Mutations in a nanobody directed against a cyanobacterial nucleotidyl transferase domain

The surface covered by the nanobody comprised a helix near the N terminus of the target, the loop leading into it, and a strand at the C terminus. The target was a polymerase nucleotidyl transferase domain-containing protein from Cyanobacteriota, possibly one domain of a longer chain. All structures and binding effects were computed, not measured.

Target sequence: MSHSPKSLPILQQITEKQSQIEELCQRNQVARLELFGSATSNRFSETASDVDFLVEFAINTPHGAADRFFGLKQGLSELLGYTIDLVEIQTIKNPYFLEAIAPQRLQIYGT

Starting nanobody: QVQLQESGGGLVQPGGSLRLSCAASGTIARRPNMGWYRQAPGKERELVASIFRGGQTIYAESVEGRFTISRDNVKNTLYLQMNSLKPEDTAMYYCRDNSSASWGQGTQVTVSS

Predicted complex (target, then binder):
């Protein structure tokens, strides 16, 4: 059986905008950005699904933190054309949540 | 900046197969998104396939089921296996690191009887 998974429009958009996403992440002091949840699977609904991202910032000080977070969220929404849910990995207190999403994480930025 | 060099193109009859290779000058293991593009005479360059760092792939509709993108992080090489080739697949094929927007020089694929 051919393994030709259905191409998701979100992944096509990310591929097309990959260099702009790189620039946006650098501008907002992002260390790592990952796509997770339904956007990484064939269950994604173009009109009903939010696009979920996990972010780790390179700078974790309170100064400028809101600007970095909302600058990234707004920038991703503008580049990709979706409603963006952005979750900062450093604020997650539930270790079972991280385990639950581990198979659905797809790294978009970070070297 | 990564340097990319394609190889493996050539002349093949319809229904035939080719495997394209793209050698990278540096590690590709941590690069989040790499892809193959093609440009036919008189047409715009178009995405053929891409692969994310975690292995997720996307394909143009016209090649889905016939082409397979893969990468070897040890050899720092991106591949495109092209099966059931059609005359419409005739084009210059380019490797790209989508994160740095770096392009290879291209390798010609010609599908002709």
């Amino acid at each position: 059986m051919s393994h030709s998974p259905k191409s998701l429009p979100i992944l096509q958009q990310i591929t097309e905008k990959q260099s702009q996403i790189e620039e946006l992440c650098q501008r907002n002091q992002v260390a790592r950005l990952e796509l997770f949840g339904s956007a990484t699977s064939n269950r994604f609904s173009e009109t009903a699904s939010d696009v979920d991202f996990l972010v780790e910032f390179a700078i974790n000080t309170p100064h400028g933190a809101a600007d970095r977070f909302f600058g990234l969220k707004q920038g991703l929404s503008e580049l990709l054309g979706y409603t963006i849910d952005l979750v900062e990995i450093q604020t997650i207190k539930n270790p079972y949540f991280l385990e639950a999403i581990a198979p659905q994480r797809l790294q978009i930025y970070g070297t | 900046q990564v340097q990319l060099q394609e190889s493996g193109g050539g002349l093949v009859q319809p229904g035939g197969s080719l495997r394209l290779s793209c050698a990278a000058s540096g590690t590709i293991a941590r690069r989040p998104n790499m892809g193959w593009y093609r440009q036919a005479p008189g047409k715009e360059r178009e995405l053929v396939a891409s692969i994310f760092r975690g292995g997720q792939t996307i394909y143009a509709e016209s090649v889905e089921g016939r082409f397979t993108i893969s990468r070897d992080n040890v050899k720092n090489t991106l591949y495109l296996q092209m099966n059931s080739l059609k005359p419409e697949d005739t084009a210059m094929y380019y490797c790209r690191d989508n994160s740095s927007a770096s392009w290879g020089q291209g390798t010609q694929v010609t599908v002709s009887s």

Residues were numbered sequentially along each chain, without an antibody numbering scheme. Each step mutated the parent sequence, meaning the best nanobody so far, and was compared with it.

In the first step, P32A+F52Y was predicted to be deleterious. In CDR2, Phe52 had lain against target Leu11, Ile14, Leu106 and Ile108, a hydrophobic patch spanning helix and strand. Tyr52 hydrogen-bonded to target Thr15 but kept only the strand contacts, and nanobody Asn33 lost its bond to target Gln18. In CDR1, Ala32 was as peripheral as the proline.

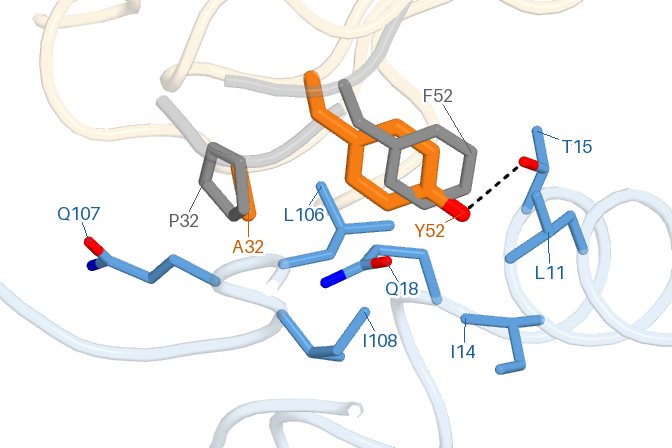
F52Y and P32A near target Leu11, Ile14, Thr15, Leu106 and Ile108, with old side chains gray, new ones orange and target residues blue. Here and below, any dashes link polar atoms that lie close in one sampled model; the text follows the consensus of the predictions, so the two can differ.

With G54V+Y59D, both in CDR2, the modelled interaction got weaker. The backbone of Tyr59 had hydrogen-bonded to Ser7 in the target loop, whereas Asp59 only grazed that loop. Val54 brushed target Leu106, apparently too lightly to compensate.

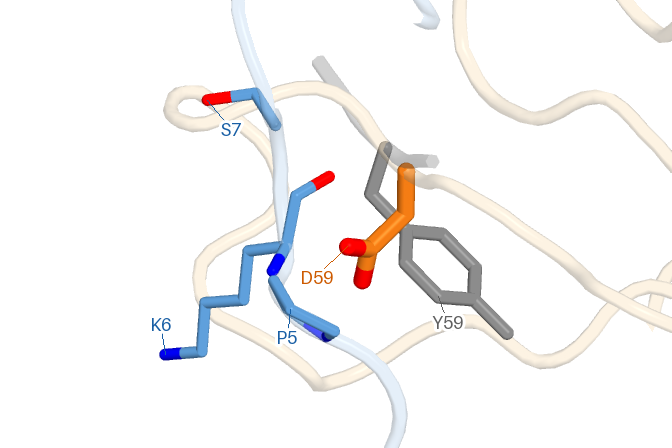
Y59D beside target Pro5, Lys6 and Ser7.

S50A+S99V was predicted to bind more weakly. Alanine lacked the hydroxyl with which CDR2 Ser50 had bonded to target Thr15. In CDR3, Val99 added a contact with target Gln18 to the existing one with Glu22, but nonpolar packing on these polar residues may have been a poor exchange for a hydrogen bond.

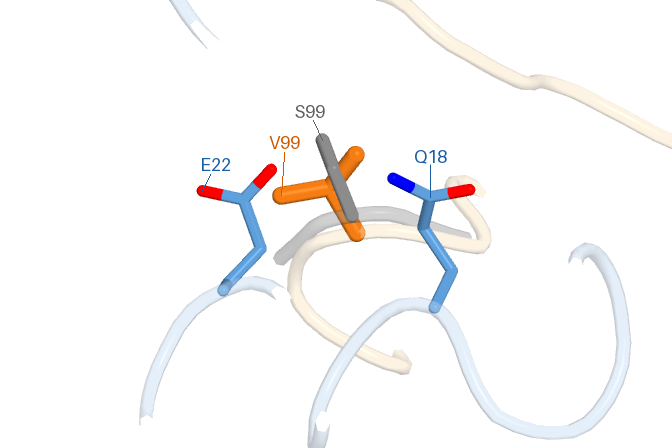
S99V with target Gln18 and Glu22.

F52Y+A101T was predicted to destabilize the complex. This time Tyr52 kept the whole hydrophobic patch and bonded to target Thr15 and the Leu11 backbone, while CDR3 position 101 still only skimmed target Ser19. As in the first step, nanobody Ser99 gained a bond to target Glu22 and Asn33 lost its bond to Gln18, suggesting that the extra hydroxyl disturbed the neighboring polar contacts.

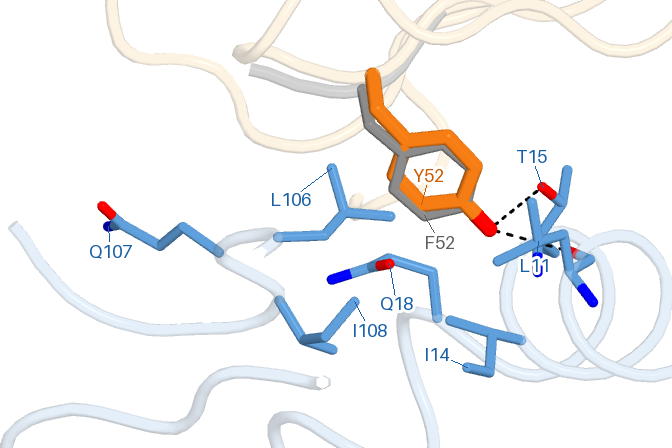
F52Y among target Leu11, Ile14, Thr15, Leu106 and Ile108.

R53D+N98Y was predicted to be strongly deleterious, and no reliable binding mode emerged. CDR2 Arg53 had hydrogen-bonded to Gln107 on the target strand, and CDR3 Asn98 had rested against Gln18 on the helix. Either the charge reversal or the bulky ring could have been responsible.

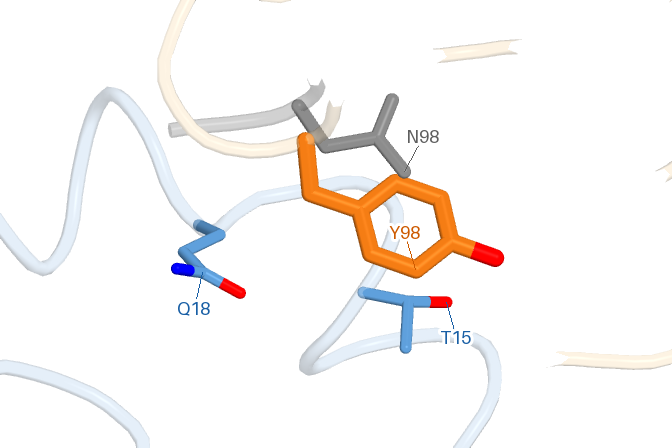
N98Y near target Thr15 and Gln18.

The modelled interaction also became much weaker with N33G+R53I, whose position on the target was uncertain. Glycine removed the CDR1 amide that had bridged target Thr15 and Gln18, and isoleucine could not reproduce the bond from Arg53 to target Gln107. The two effects could not be separated.

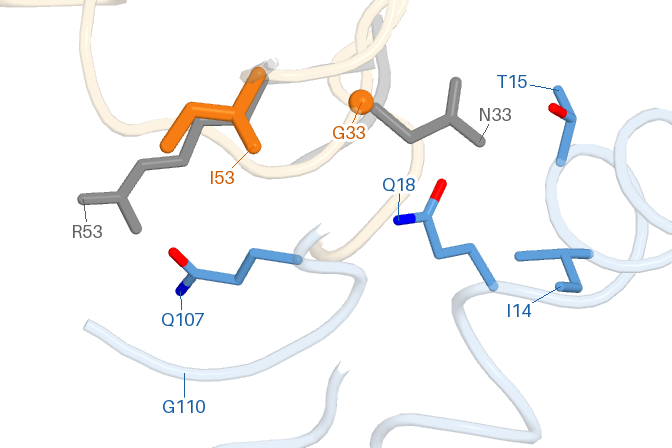
N33G and R53I with target Thr15, Gln18 and Gln107.

R53E+G54I was predicted to destabilize the complex greatly, leaving no dependable model. It made the partner of target Gln107 acidic and replaced a glycine that had no lasting target contact. A branched side chain there might have strained the CDR2 turn.

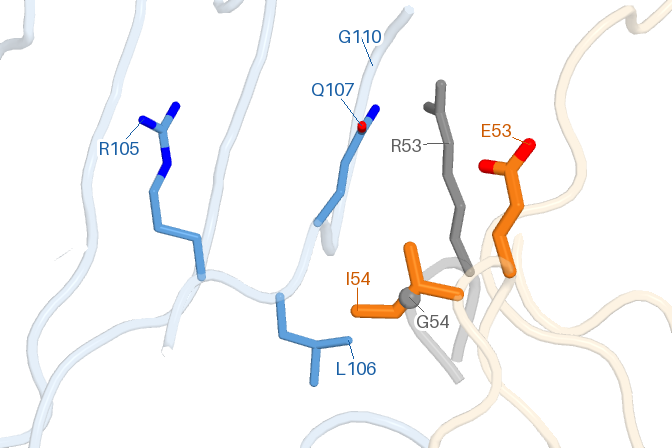
R53E and G54I beside target Arg105, Leu106 and Gln107.

For R30I+S99D, predicted binding was much weaker. CDR1 Arg30 had lain against the target's terminal Thr111 and bonded to its backbone, whereas Ile30 merely grazed Gly110. Asp99 contacted target Gln18 but brought its negative charge close to Glu22, a likely source of repulsion. The bond from nanobody Tyr59 to target Ser7 also disappeared.

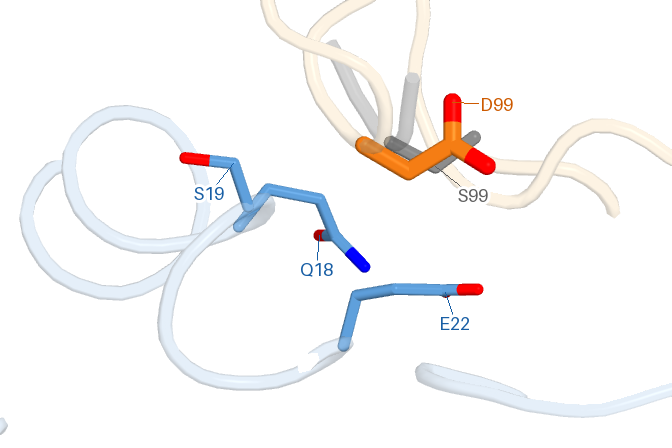
S99D with target Gln18, Ser19 and Glu22.

R53K+Q56D was predicted to be deleterious. Lys53 kept the bond to target Gln107 and added one to the Thr111 backbone. CDR2 Gln56 had covered target Leu11 and Leu106, while Asp56 gave up Leu11 and bonded to His3. A carboxylate beside leucine may have cost more than the new bonds returned.

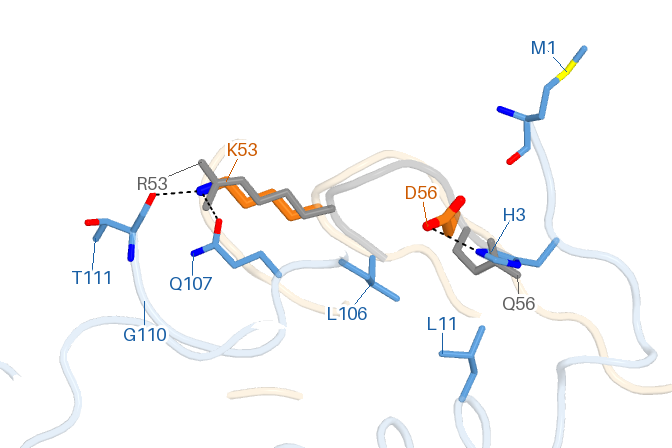
Q56D and R53K with target His3, Leu11, Leu106, Gln107 and Thr111.

G54S+Q56D likewise weakened the modelled interaction. Asp56 again retained target Leu106 but not Leu11, and Ser54 hardly reached Leu106. The recurrence suggested that a short, charged side chain suited this hydrophobic edge poorly, although Q56D was never tested alone.

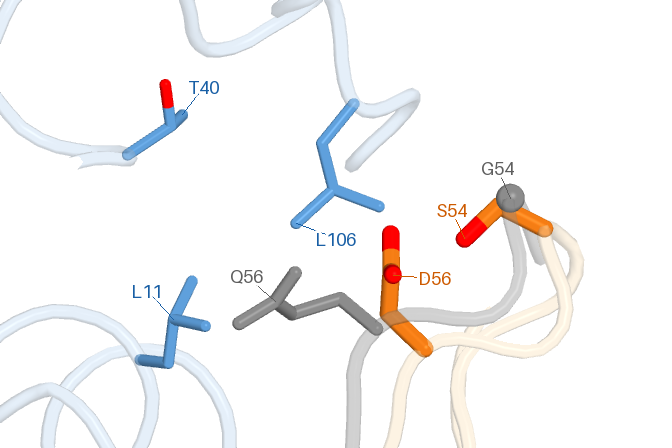
Q56D and G54S near target Leu11 and Leu106.

N33G+G54R was predicted to bind far more weakly and could not be placed with confidence. Nanobody Arg53 was retained this time, which pointed to the lost Asn33 bonds with target Thr15 and Gln18 as a liability. The large arginine at position 54 could also have contributed.

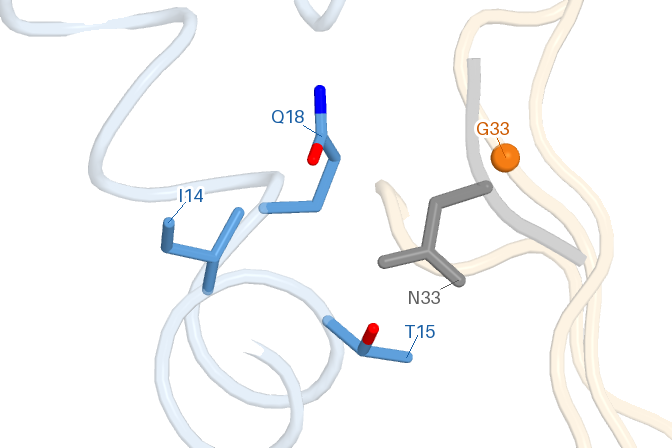
N33G opposite target Ile14, Thr15 and Gln18.

N33E+R53Q was predicted to be highly deleterious, again without a trustworthy complex. Both new side chains could form hydrogen bonds, but glutamate was longer than Asn33 and lacked its donor group, so it probably could not engage target Thr15 and Gln18 in the same way. Gln53 offered target Gln107 a shorter, uncharged partner.

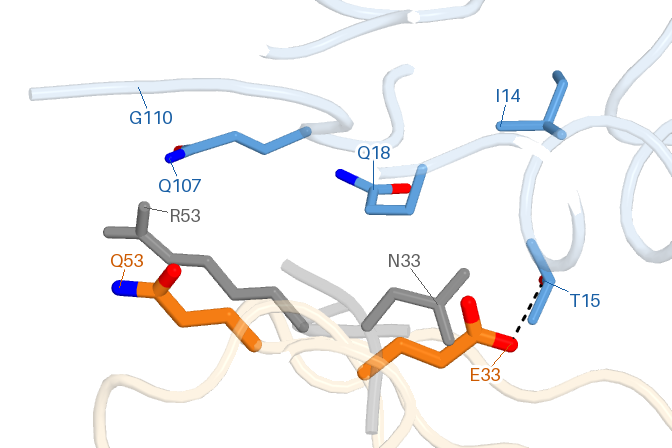
N33E and R53Q with target Thr15, Gln18 and Gln107.

R30S+P32Y was predicted to be roughly neutral. Where proline had made only glancing contacts, Tyr32 settled against target Glu22, Ile108, Tyr109 and Gly110 and bonded to the Gly110 backbone. Nanobody Ser99 also bonded to target Glu22. However, Ser30 lost target Thr111 and Asn33 lost its bond to Gln18, so gains and losses may have cancelled.

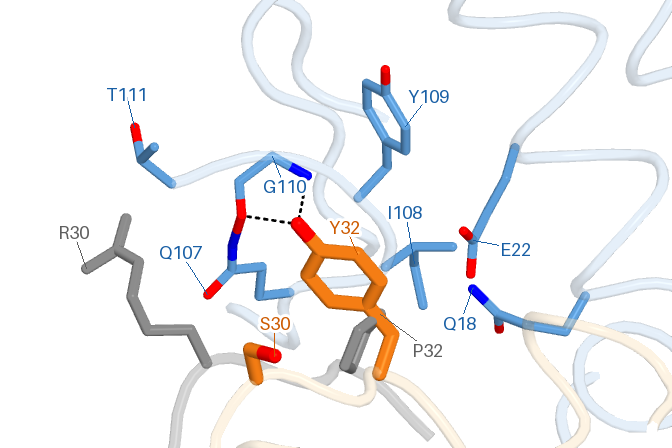
P32Y and R30S with target Glu22, Ile108, Tyr109, Gly110 and Thr111.

S50N+F52D was predicted to destabilize the complex severely, and no convincing binding mode was found. Aspartate put a charge where Phe52 had covered the target's hydrophobic patch, which was likely costly. Asn50 also altered the group that had bonded to target Thr15.

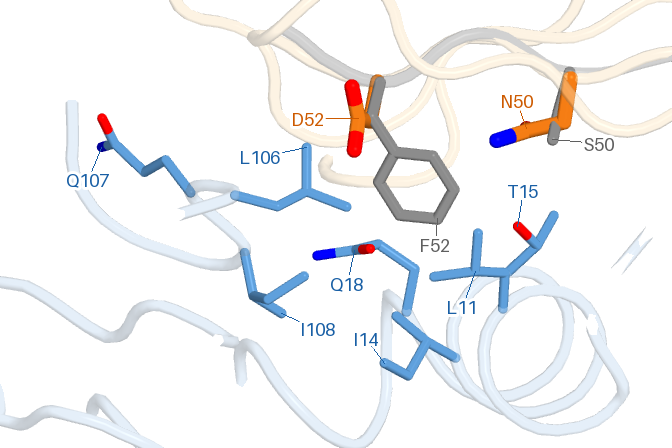
F52D and S50N laid onto the parent pose, with target Leu11, Ile14, Thr15, Leu106 and Ile108.

With P32N+A101G, the modelled interaction got stronger, and this variant became the parent sequence. Asn32 hydrogen-bonded to Glu22 on the target helix and to the Gly110 backbone on the strand, while resting against Ile108 and Tyr109. Unlike Tyr32, it did so with both Asn33 bonds intact, and nanobody Ser99 bonded to target Glu22 as well. Gly101 made no lasting contact, so Asn32 was the likelier source of the gain, although it was not isolated. Nanobody Gln56 released target Leu11, and Tyr59 lost its bond to Ser7.

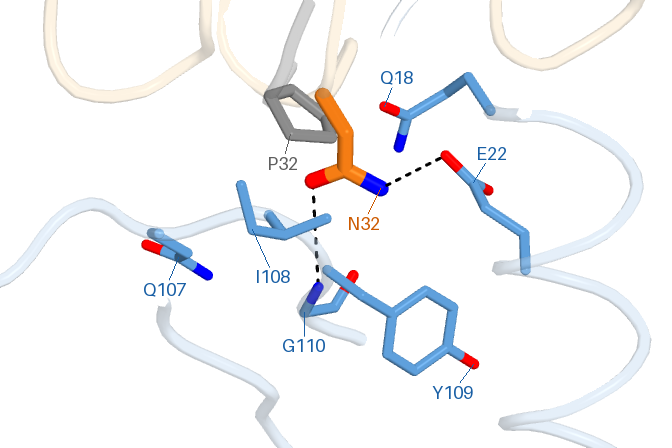
P32N with target Glu22, Ile108, Tyr109 and Gly110.

R30N+R53I was predicted to be beneficial and was carried forward in turn. In its parent, Arg30 had no longer held the target, and Arg53 had bonded to the target's Gly110 backbone. Asn30 also stayed clear, while Ile53 lay against target Gln107. These contacts did not readily explain the gain. They did show that position 53 needed neither a charge nor a hydrogen bond in this background, which cast further suspicion on N33G in the earlier N33G+R53I variant.

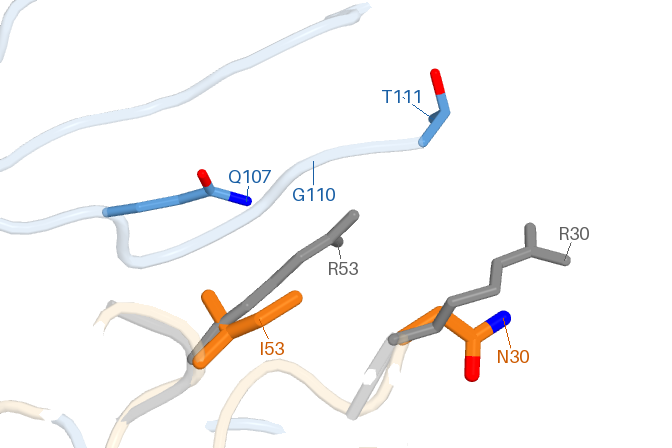
R53I and R30N near target Gln107, Gly110 and Thr111.

N33Q+N98Q was predicted to bind more weakly than this parent. Gln33 preserved the bonds to target Thr15 and Gln18, and Gln98 kept both the Gln18 contact and a backbone-to-backbone bond with target Ser19. However, nanobody Ser50 lost its bond to Thr15, possibly because the longer amides shifted the fit along the helix.

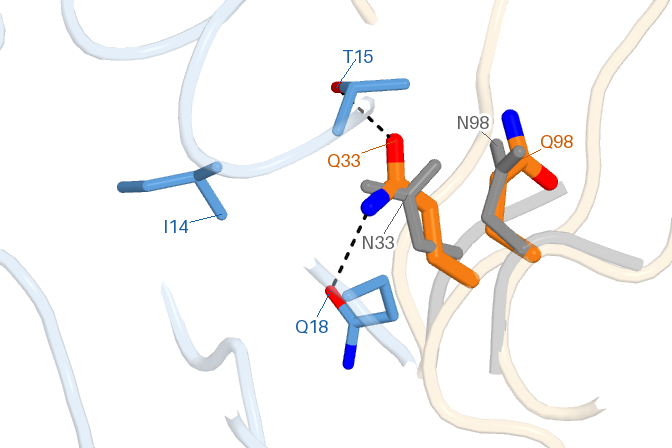
N33Q and N98Q with target Ile14, Thr15 and Gln18.

F52L+R96D was predicted to be strongly deleterious and gave no reliable complex. Leucine was hydrophobic but may have been too small to cover target Ile14, Leu106 and Ile108 as Phe52 had. CDR3 Arg96 had only brushed target Glu16, yet aspartate there could have introduced repulsion.

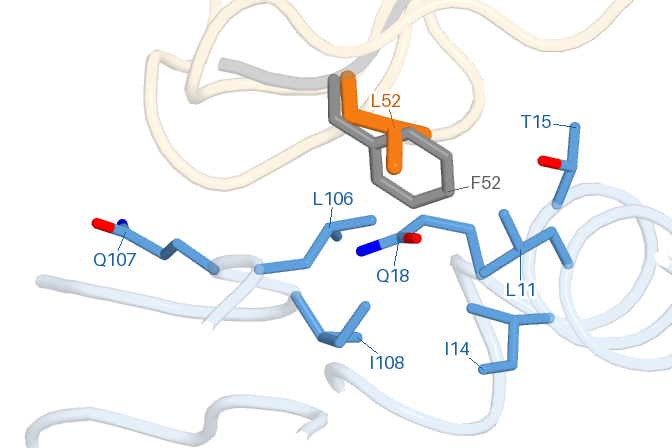
F52L laid onto the parent pose, with target Ile14, Leu106 and Ile108.

The best design overall carried R30N+P32N+R53I+A101G. It was predicted to bind much more tightly than the starting nanobody, and its interface was modelled with confidence.

Final nanobody: QVQLQESGGGLVQPGGSLRLSCAASGTIANRNNMGWYRQAPGKERELVASIFIGGQTIYAESVEGRFTISRDNVKNTLYLQMNSLKPEDTAMYYCRDNSSGSWGQGTQVTVSS

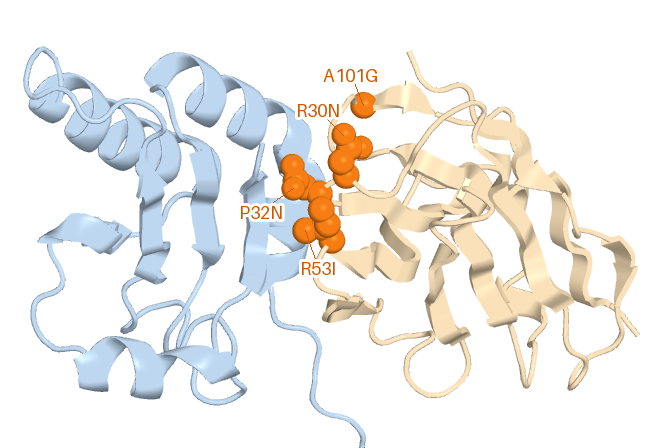
The final complex, with the target pale blue, the nanobody pale orange and side chains that differ from the start as orange spheres.

The predictions favored a binder that held the target's helix and strand together. For the hydrophobic patch, they favored phenylalanine at nanobody position 52, flanked by Gln56 on target Leu106, Ile58 on Leu11 and Gln12, and Ile53 on Gln107. For the polar face of the helix, they favored short, uncharged hydrogen-bonding side chains: nanobody Asn33 and Ser50 at target Thr15, Asn33 and Asn98 at Gln18, and Asn32 and Ser99 at Glu22, with Asn32 also reaching the strand backbone. Nanobody positions 30 and 101 needed no direct contact.

Since mutations came in pairs, individual penalties remained inferences. The predictions nevertheless argued against replacing Phe52, Asn33, Ser50 or Gly54 in the nanobody, and against acidic residues beside the target's leucines or its Glu16 and Glu22. New hydrogen bonds were not favored when they came at the expense of those already made to target Thr15 and Gln18.